The target was peptide deformylase.

Target sequence: MKIVTYPDPVLKKKIAKVKEIGEQELNLVREMIETMLENNGVGLAANQIGVSRRVFVASPTMKRDDVLVLFNPRIIGKSGSVEDMEGCLSLPGITATVRRANTVVVEGWDINGKTQKIKATGLLARIIQHEVDHLNGKLFIHRLPFRERKKLLKEYFNKCG

Starting minibinder sequence: FQLPTEAELAAGVITRIFERGTPESYKLAVNLAESFIEKASPEDRPIFERALRRLQEYLREHQ

Modelled complex:
Amino acid sequence: MKIVTYPDPVLKKKIAKVKEIGEQELNLVREMIETMLENNGVGLAANQIGVSRRVFVASPTMKRDDVLVLFNPRIIGKSGSVEDMEGCLSLPGITATVRRANTVVVEGWDINGKTQKIKATGLLARIIQHEVDHLNGKLFIHRLPFRERKKLLKEYFNKCG
Amino acid sequence: FQLPTEAELAAGVITRIFERGTPESYKLAVNLAESFIEKASPEDRPIFERALRRLQEYLREHQ
């Protein structure tokens, strides 16, 4: 599927919860994993492919057999603070250093509809925070100081414009 | 979420050197950006050119 890019409105919306997991949701997850891997991503939220469903996929290893899938993810704990570089498939050509929690606890449904509670650190924690931001209508540039965000967006539109 | 490329990581290092905030660090960061531009592939060169442009713009604004 095709990745939507900023400033597409779907990237700015808070995405509603999924009420149940049926064949449509399972097909969506399959498409999301394929799209993420084809674009060399380590994480993808459904609204990045234009689908308003509250689900993300993540694979720090970029391996099909090593993918975290969470529906209705909710970060219920955060600790630590670390800066590292992030890029986004919906903001091609720009990266920035973003401060995130080093450790998060996230709760959500797996593909079987079972509640999972996951404690993640390092890269996986960063991916989870990045993808949950997407589902809340936020991009990594919204985590930057206003002056830096303004400069990056100017460059983004000049390059993509 | 997409991980930075090697070129993007190198540009990030240049930025962190610059952020040390000394005349020596400004000079080093500019020299590194220029060196990477000279050696970079056509695909990567714009990454370093943007980094250099940001540094030079900052220095002009804070003379």
């Amino acid at each position: 599927m095709k990745i939507v890019t900023y400033p597409d409105p779907v990237l700015k919306k808070k995405i509603a919860k999924v009420k149940e997991i049926g064949e449509q949701e399972l097909n969506l997850v399959r498409e999301m994993i394929e799209t993420m891997l084809e674009n060399n991503g380590v994480g993808l939220a459904a609204n990045q492919i234009g689908v308003s469903r509250r689900v993300f996929v993540a694979s720090p290893t970029m391996k099909r057999d090593d993918v975290l899938v969470l529906f209705n993810p909710r970060i219920i704990g955060k600790s630590g603070s670390v800066e590292d570089m992030e890029g986004c498939l919906s903001l091609p050509g720009i990266t920035a250093t973003v401060r995130r929690a080093n450790t998060v606890v996230v709760e959500g449904w797996d593909i079987n509809g079972k509640t999972q509670k996951i404690k993640a650190t390092g890269l996986l924690a960063r991916i989870i925070q990045h993808e949950v931001d997407h589902l809340n209508g936020k991009l990594f540039i919204h985590r930057l100081p206003f002056r830096e965000r303004k400069k990056l967006l100017k460059e983004y539109f000049n390059k993509c414009g | 979420f997409q991980l930075p490329t090697e070129a993007e990581l190198a540009a990030g290092v240049i930025t962190r050197i610059f952020e040390r905030g000394t005349p020596e660090s400004y000079k080093l960061a500019v020299n590194l950006a220029e060196s990477f531009i000279e050696k970079a592939s056509p695909e990567d060169r714009p990454i370093f050119e943007r980094a250099l442009r940001r540094l030079q713009e900052y220095l002009r604004e804070h003379q």

All structures and effects described here were predicted by a model, and none was tested by experiment.

## Mutant 1: F1H, E8Y and R50N

With the binder substitutions F1H, E8Y and R50N, the first mutant ranked worse than the starting design, which remained the reference for comparison. F1, in the binder's N-terminal loop, had nestled against target V42, E86, R126, I127 and H130, while its backbone hydrogen-bonded to target V42, G43 and E131. Binder E8 in helix 1 had touched target T95, and R50 in helix 3 had lain near the like-charged target K159. The mutant could not be placed reliably. Histidine may have been too polar for the partly hydrophobic pocket, although its effect was not isolated.

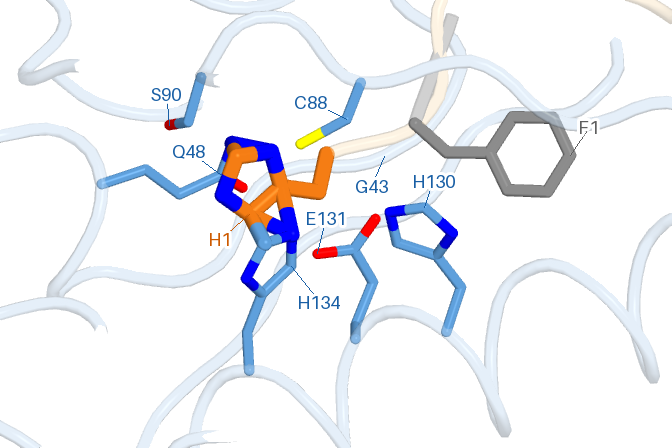
F1H is shown near target G43, H130 and E131, with the old side chain in gray, the new one in orange and target residues in blue. Dashes in these pictures mark polar contacts in a single prediction; a bond that most other predictions lack is treated as absent in the text.

## Mutant 2: F1Y, L3A and E8D

Combining F1Y, L3A and E8D lowered predicted affinity. In the reference, the loop residue L3 rested against target V42 and L123, a hydrophobic surface that alanine would struggle to cover. Tyrosine added a hydroxyl at position 1, and aspartate shortened the side chain that had reached target T95. Without a dependable model of the complex, these possible costs could not be separated.

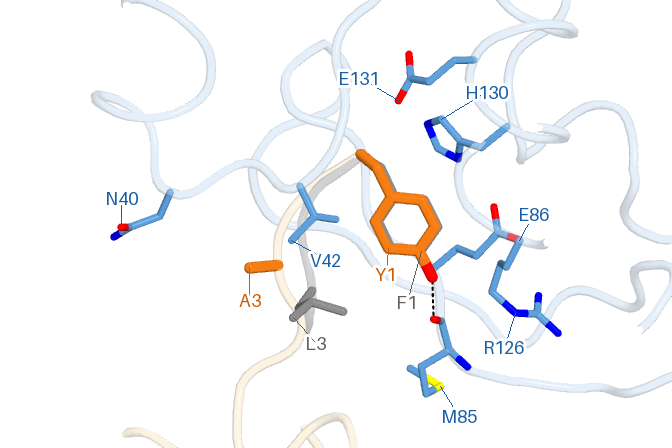
F1Y and L3A are shown with target V42, E86, R126 and H130.

## Mutant 3: F1V and L3Y

The F1V and L3Y mutant was predicted to bind worse. Both original residues had touched target V42, and the mutant's binding position was uncertain. Valine plausibly filled too little of the pocket, while tyrosine may have been too bulky beside target V42 and L123.

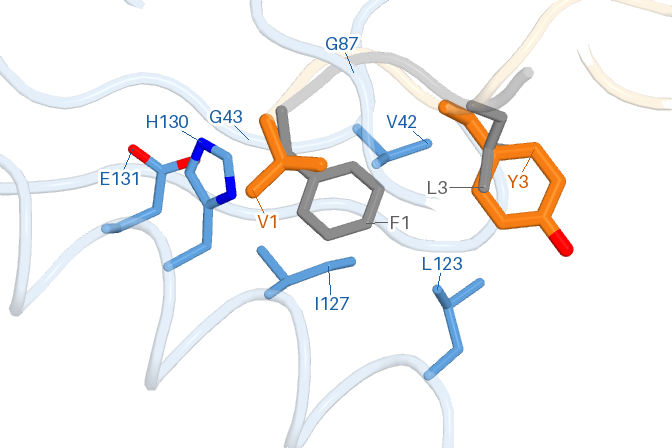
F1V and L3Y appear beside target V42, L123 and I127.

## Mutant 4: Q2R

Q2R alone raised predicted affinity, and this mutant became the reference. Like glutamine, arginine made a main-chain hydrogen bond with target G87 and touched target L89. It gave up a hydrogen bond to the backbone of target N39, but gained one to that of I94 and lay along G87 and C88. Its longer reach probably secured the binder's loop more closely to the target.

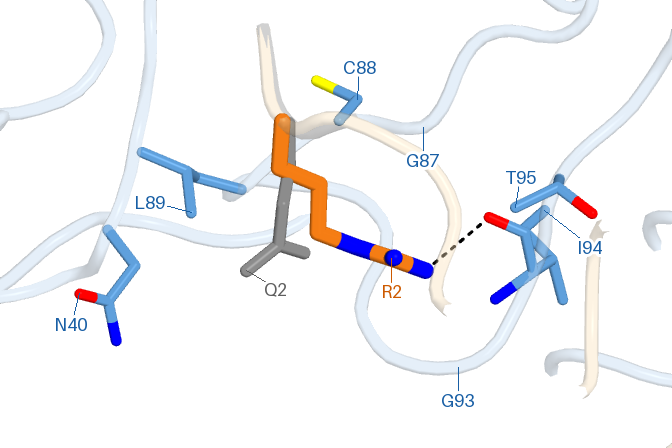
Q2R is shown with target G87, C88, L89 and I94.

## Mutant 5: L3M and E8R

Introducing L3M and E8R gave what was expected to be a much weaker binder. The substitutions replaced the branched leucine against target V42 and L123 with a more flexible chain and reversed the charge beside target T95. No reliable binding arrangement emerged, so the cause remained unclear.

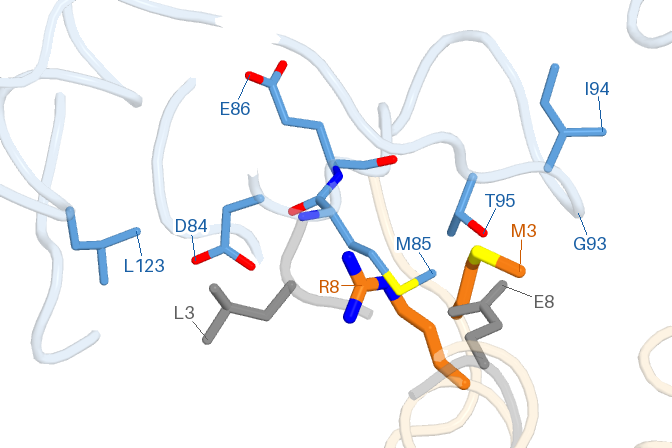
L3M and E8R are overlaid on the earlier design's pose, near target M85, T95 and L123.

## Mutant 6: F1K and R2K

The mutant carrying F1K and R2K ranked far worse. Its placement was unresolved, but burying a charged lysine near target V42, L123 and I127 would probably be costly. At position 2, lysine kept the charge but lacked arginine's guanidinium group, and might not have preserved the hydrogen bond to target I94.

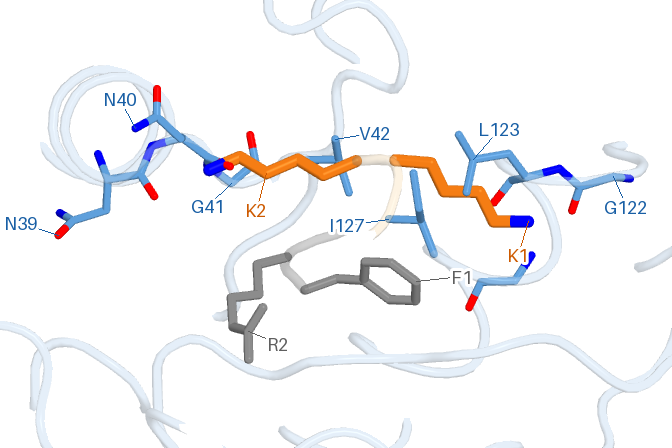
F1K and R2K are superimposed on the earlier design's pose, with target N40, V42, L123 and I127.

## Mutant 7: R2F, E8D and R50K

Together, R2F, E8D and R50K made binding much less likely, by the model. Phenylalanine had no side-chain donor to offer the backbone of target I94. The other substitutions shortened the residues that had touched target T95 and formed a salt bridge with target E155. Any of these could have mattered, and the new contacts could not be established.

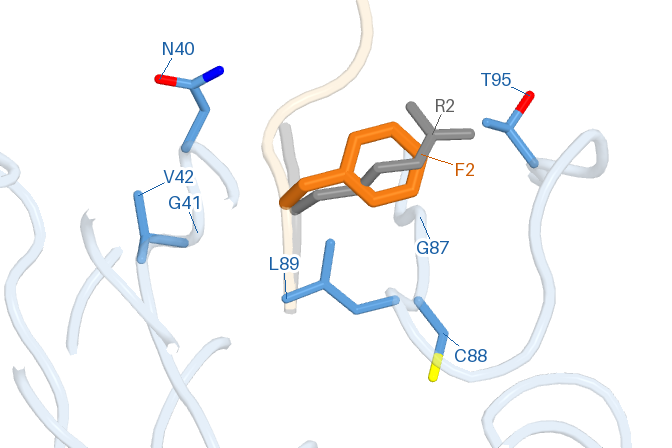
R2F appears with target G87, C88 and L89.

## Mutant 8: F1P and R50K

Predicted affinity was far lower with F1P and R50K. The model found no convincing arrangement for this complex. Proline's small ring would be expected both to underfill the pocket and to constrain the backbone that had bonded to target V42, G43 and E131, although R50K may also have contributed.

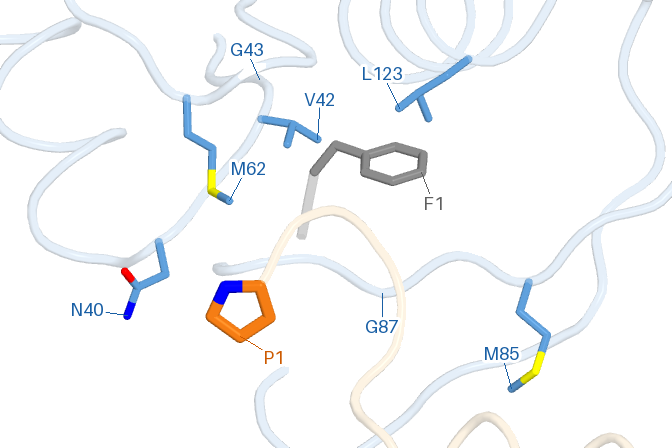
F1P is laid onto the earlier design's pose beside target V42, G43 and G87.

## Mutant 9: F1M and E8P

The pairing of F1M with E8P was predicted to bind far better and became the reference, retaining R2. M1 kept the backbone hydrogen bonds of F1 and nearly the same neighbours, whereas P8 made no persistent target contact. The binder also shifted: R16 in helix 1 gained a salt bridge with target D84, and L28 in helix 2 met target P60 and L123. Binder R2 lost its packing against target G87 and C88 and its bond to I94.

Peptide deformylase acts on N-terminal formylmethionine, so a flexible, nonpolar methionine plausibly suited this pocket. Proline may instead have helped reposition helix 1, and neither substitution could be credited alone.

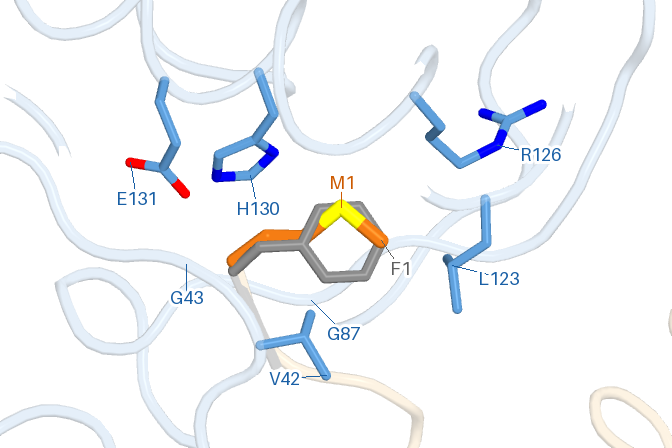
F1M is shown among target V42, G43, R126, H130 and E131.

## Mutant 10: M1Q and L9F

With M1Q and L9F, the design ranked far worse. Glutamine resembles methionine in length, but its polar amide was presumably less suited to target V42 and I127. Phenylalanine also enlarged the helix 1 residue that had leaned on target M85. The predicted complex was too uncertain to distinguish these effects.

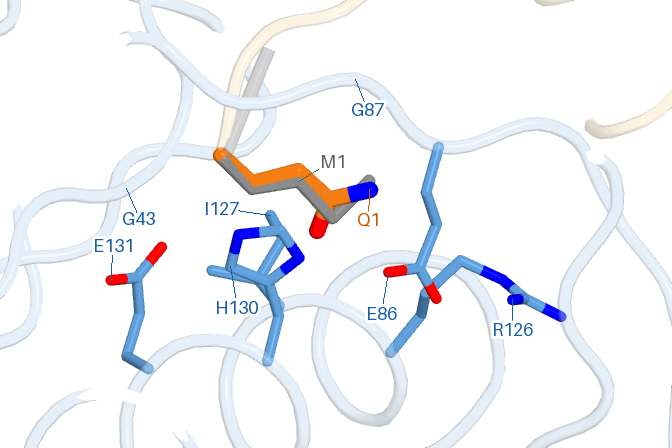
M1Q is shown near target E86, I127 and H130.

## Mutant 11: P4A

The single substitution P4A sharply lowered predicted affinity. P4, in the N-terminal loop, had rested against target M85, whereas alanine made no lasting contact. The proline ring probably supplied both a hydrophobic surface and a restraint on the loop leading into the pocket.

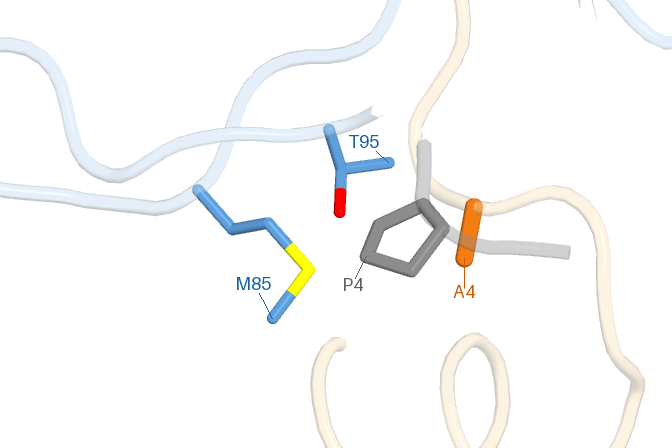
P4A appears beside target M85 and T95.

## Mutant 12: P4V, L28N and N31A

A mutant bearing P4V, L28N and N31A was expected to be a much weaker binder. V4 still touched target M85 and also reached T95, and A31 preserved the contact with target T61. Binder N28, however, met target T61 in place of the P60 and L123 surface that leucine had covered. Loss of this hydrophobic packing, or of proline's rigidity, could have explained the result.

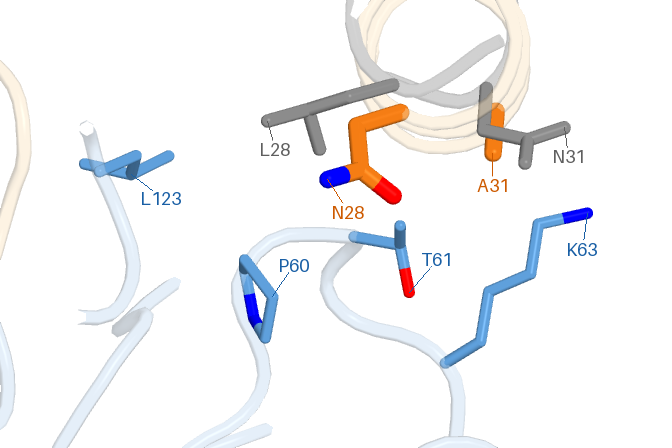
L28N and N31A are shown with target P60, T61, K63 and L123.

## Mutant 13: M1Y and K39W

After M1Y and K39W, the design was predicted to bind far worse. Y1 retained the pocket contacts, adding target L123 and a hydrogen bond to the backbone of target M85. In helix 2, W39 still touched target M62 but lost lysine's contact with N40 and its hydrogen bond to the L37 backbone. Binder P4 and S35 also parted from target M85 and M62, respectively. These losses may have outweighed the extra contacts of tyrosine.

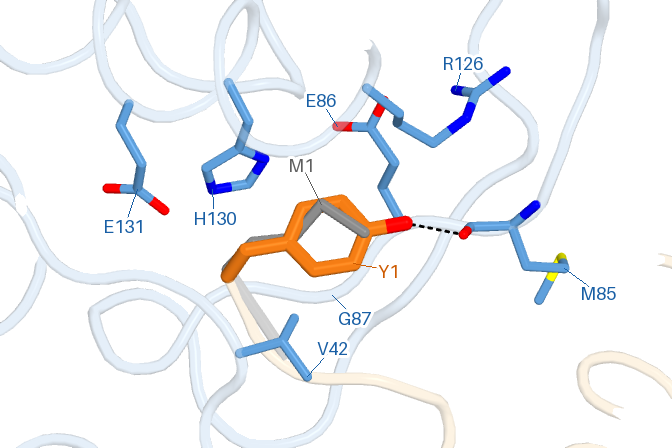
M1Y is shown among target V42, M85, R126 and H130.

## Mutant 14: R2Q and K39R

The R2Q and K39R mutant ranked better and became the reference. R39 kept lysine's bond to the backbone of target L37 and added hydrogen bonds to target N40 and the M62 backbone, consistent with guanidinium donating in several directions. The restored Q2 kept its contacts with target G87 and L89 and packed against G87 as well. Since R2 had already lost its bond to target I94 when the binder shifted, its earlier advantage may have lapsed.

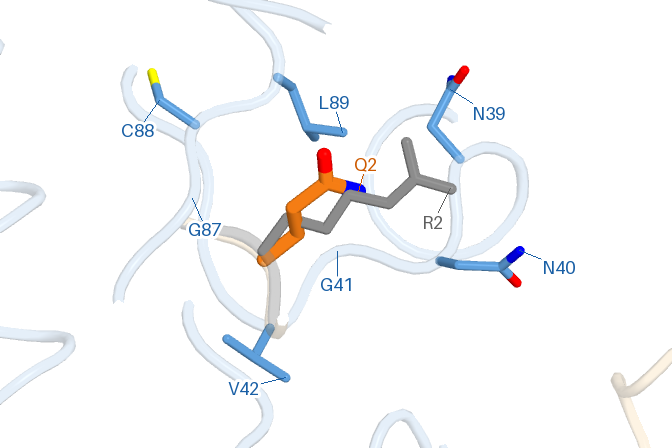
R2Q appears with target G87, C88 and L89.

## Mutant 15: R20E, N31D and L55F

Predicted affinity was higher with R20E, N31D and L55F, and all three were carried into the new reference. D31 stayed against target T61 and gained a salt bridge with target K63, a plausible but unisolated source of the gain. In helix 1, E20 lost arginine's hydrogen bond to target N102 and only grazed G122. Position 55, in helix 3, had no sustained target contact before or after. Elsewhere, binder Q2 gained contact with target C88.

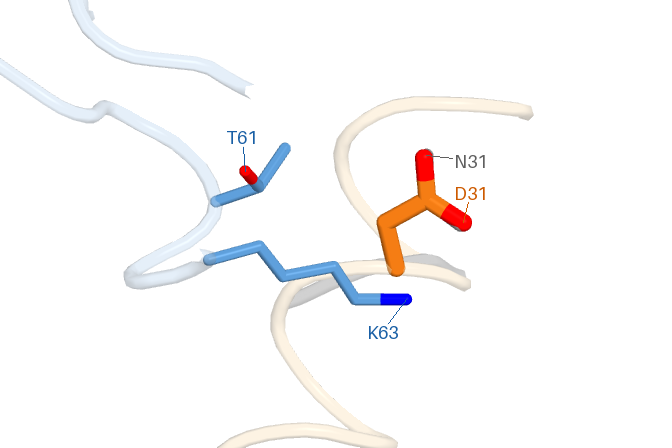
N31D is shown beside target T61 and K63.

## Mutant 16: L9Y, R16K and S35H

By the model, L9Y, R16K and S35H left the design less likely to bind. Y9 still touched target M85, and K16 kept the salt bridge with target D84 but not arginine's packing against it. H35 exchanged serine's hydrogen bond to the backbone of target T61 for contact with M62. Binder Q2, L3 and D31 also lost packing against target C88, V42 and T61, respectively, suggesting a generally looser fit.

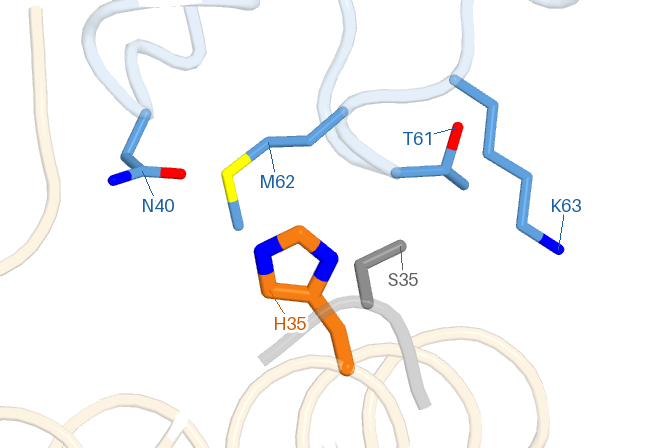
S35H appears near target T61, M62 and K63.

## Mutant 17: R16V and L32M

R16V with L32M was expected to give a weaker binder. The short, uncharged V16 lost the salt bridge to target D84, while M32 touched target L123 instead of T61 and M62. Binder L9 separated from target M85, and L28 from target T61 and L123. New packing of binder D31 and S35 against target K63 and M62 apparently did not compensate.

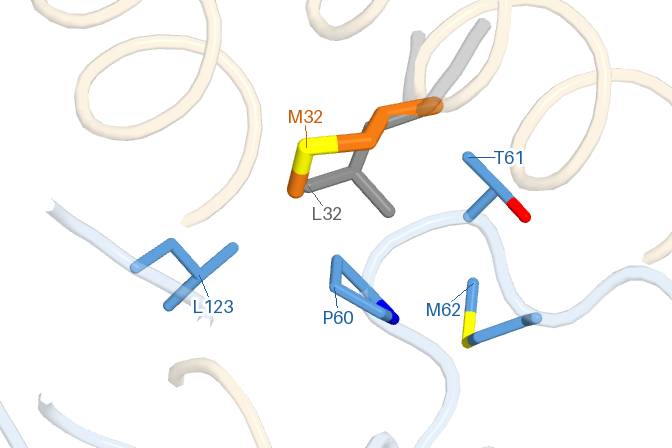
L32M is shown with target P60, T61, M62 and L123.

## Mutant 18: M1Q, Q2K and V13R

The combination of M1Q, Q2K and V13R ranked far worse. Q1 kept the backbone hydrogen bonds and added a bond to target H130, but no longer touched target R126 or I127. K2 lost packing against target G87 and C88. In helix 1, where valine had only brushed the target, R13 formed a salt bridge with target D84 and a bond to the M85 backbone, but approached the positive R126. Binder P4 and L9 both left target M85, and P4 also left T95. The added polar bonds seemingly could not replace the lost packing.

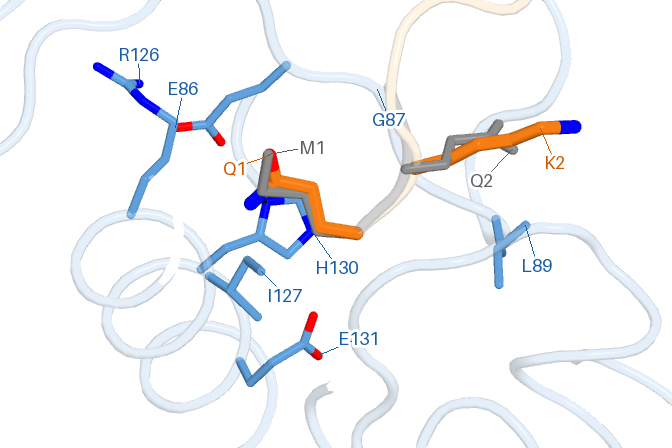
M1Q and Q2K are shown among target G87, L89, R126, I127 and H130.

## The final design and the target's preferences

The best design overall was mutant 15, which was predicted to bind far better than the starting design. It carried F1M, E8P, R20E, N31D, K39R and L55F.

Final sequence: MQLPTEAPLAAGVITRIFEEGTPESYKLAVDLAESFIERASPEDRPIFERALRRFQEYLREHQ

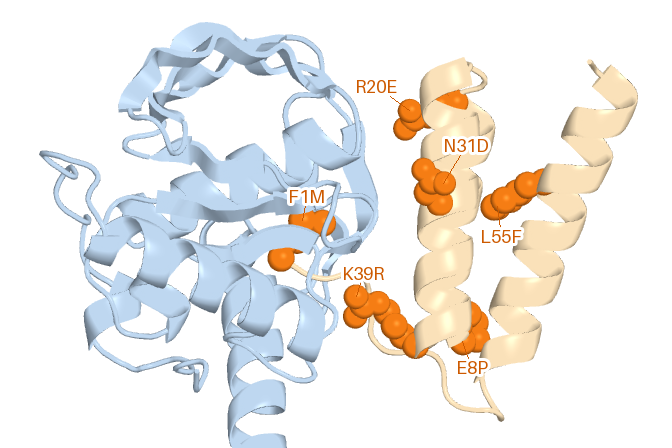
The final complex is shown with the target in pale blue, the binder in pale orange and the side chains that differ from the start as orange spheres.

The predictions favored an N-terminal loop hydrogen-bonded through its backbone to target V42, G43, G87 and E131. Within that loop, they favored nonpolar methionine at position 1, glutamine or arginine at position 2 depending on the pose, leucine at position 3 and proline at position 4. Along helix 1, the preferred design set hydrophobic L9 and I17 against target M85 and L123, and positive R16 against target D84. Helix 2 covered target P60, T61 and M62 with hydrophobic L28, L32 and F36. It also paired acidic D31 and E34 with target K63, and offered hydrogen bonds from S35 and R39 to the target backbone.

Only Q2R and P4A were examined alone, so the other preferences were inferred from combined substitutions or from contacts. With that qualification, the predictions argued against polar, charged or small residues at position 1, against replacing P4, and against gaining polar bonds at the expense of packing on target V42, M85, L123 and I127.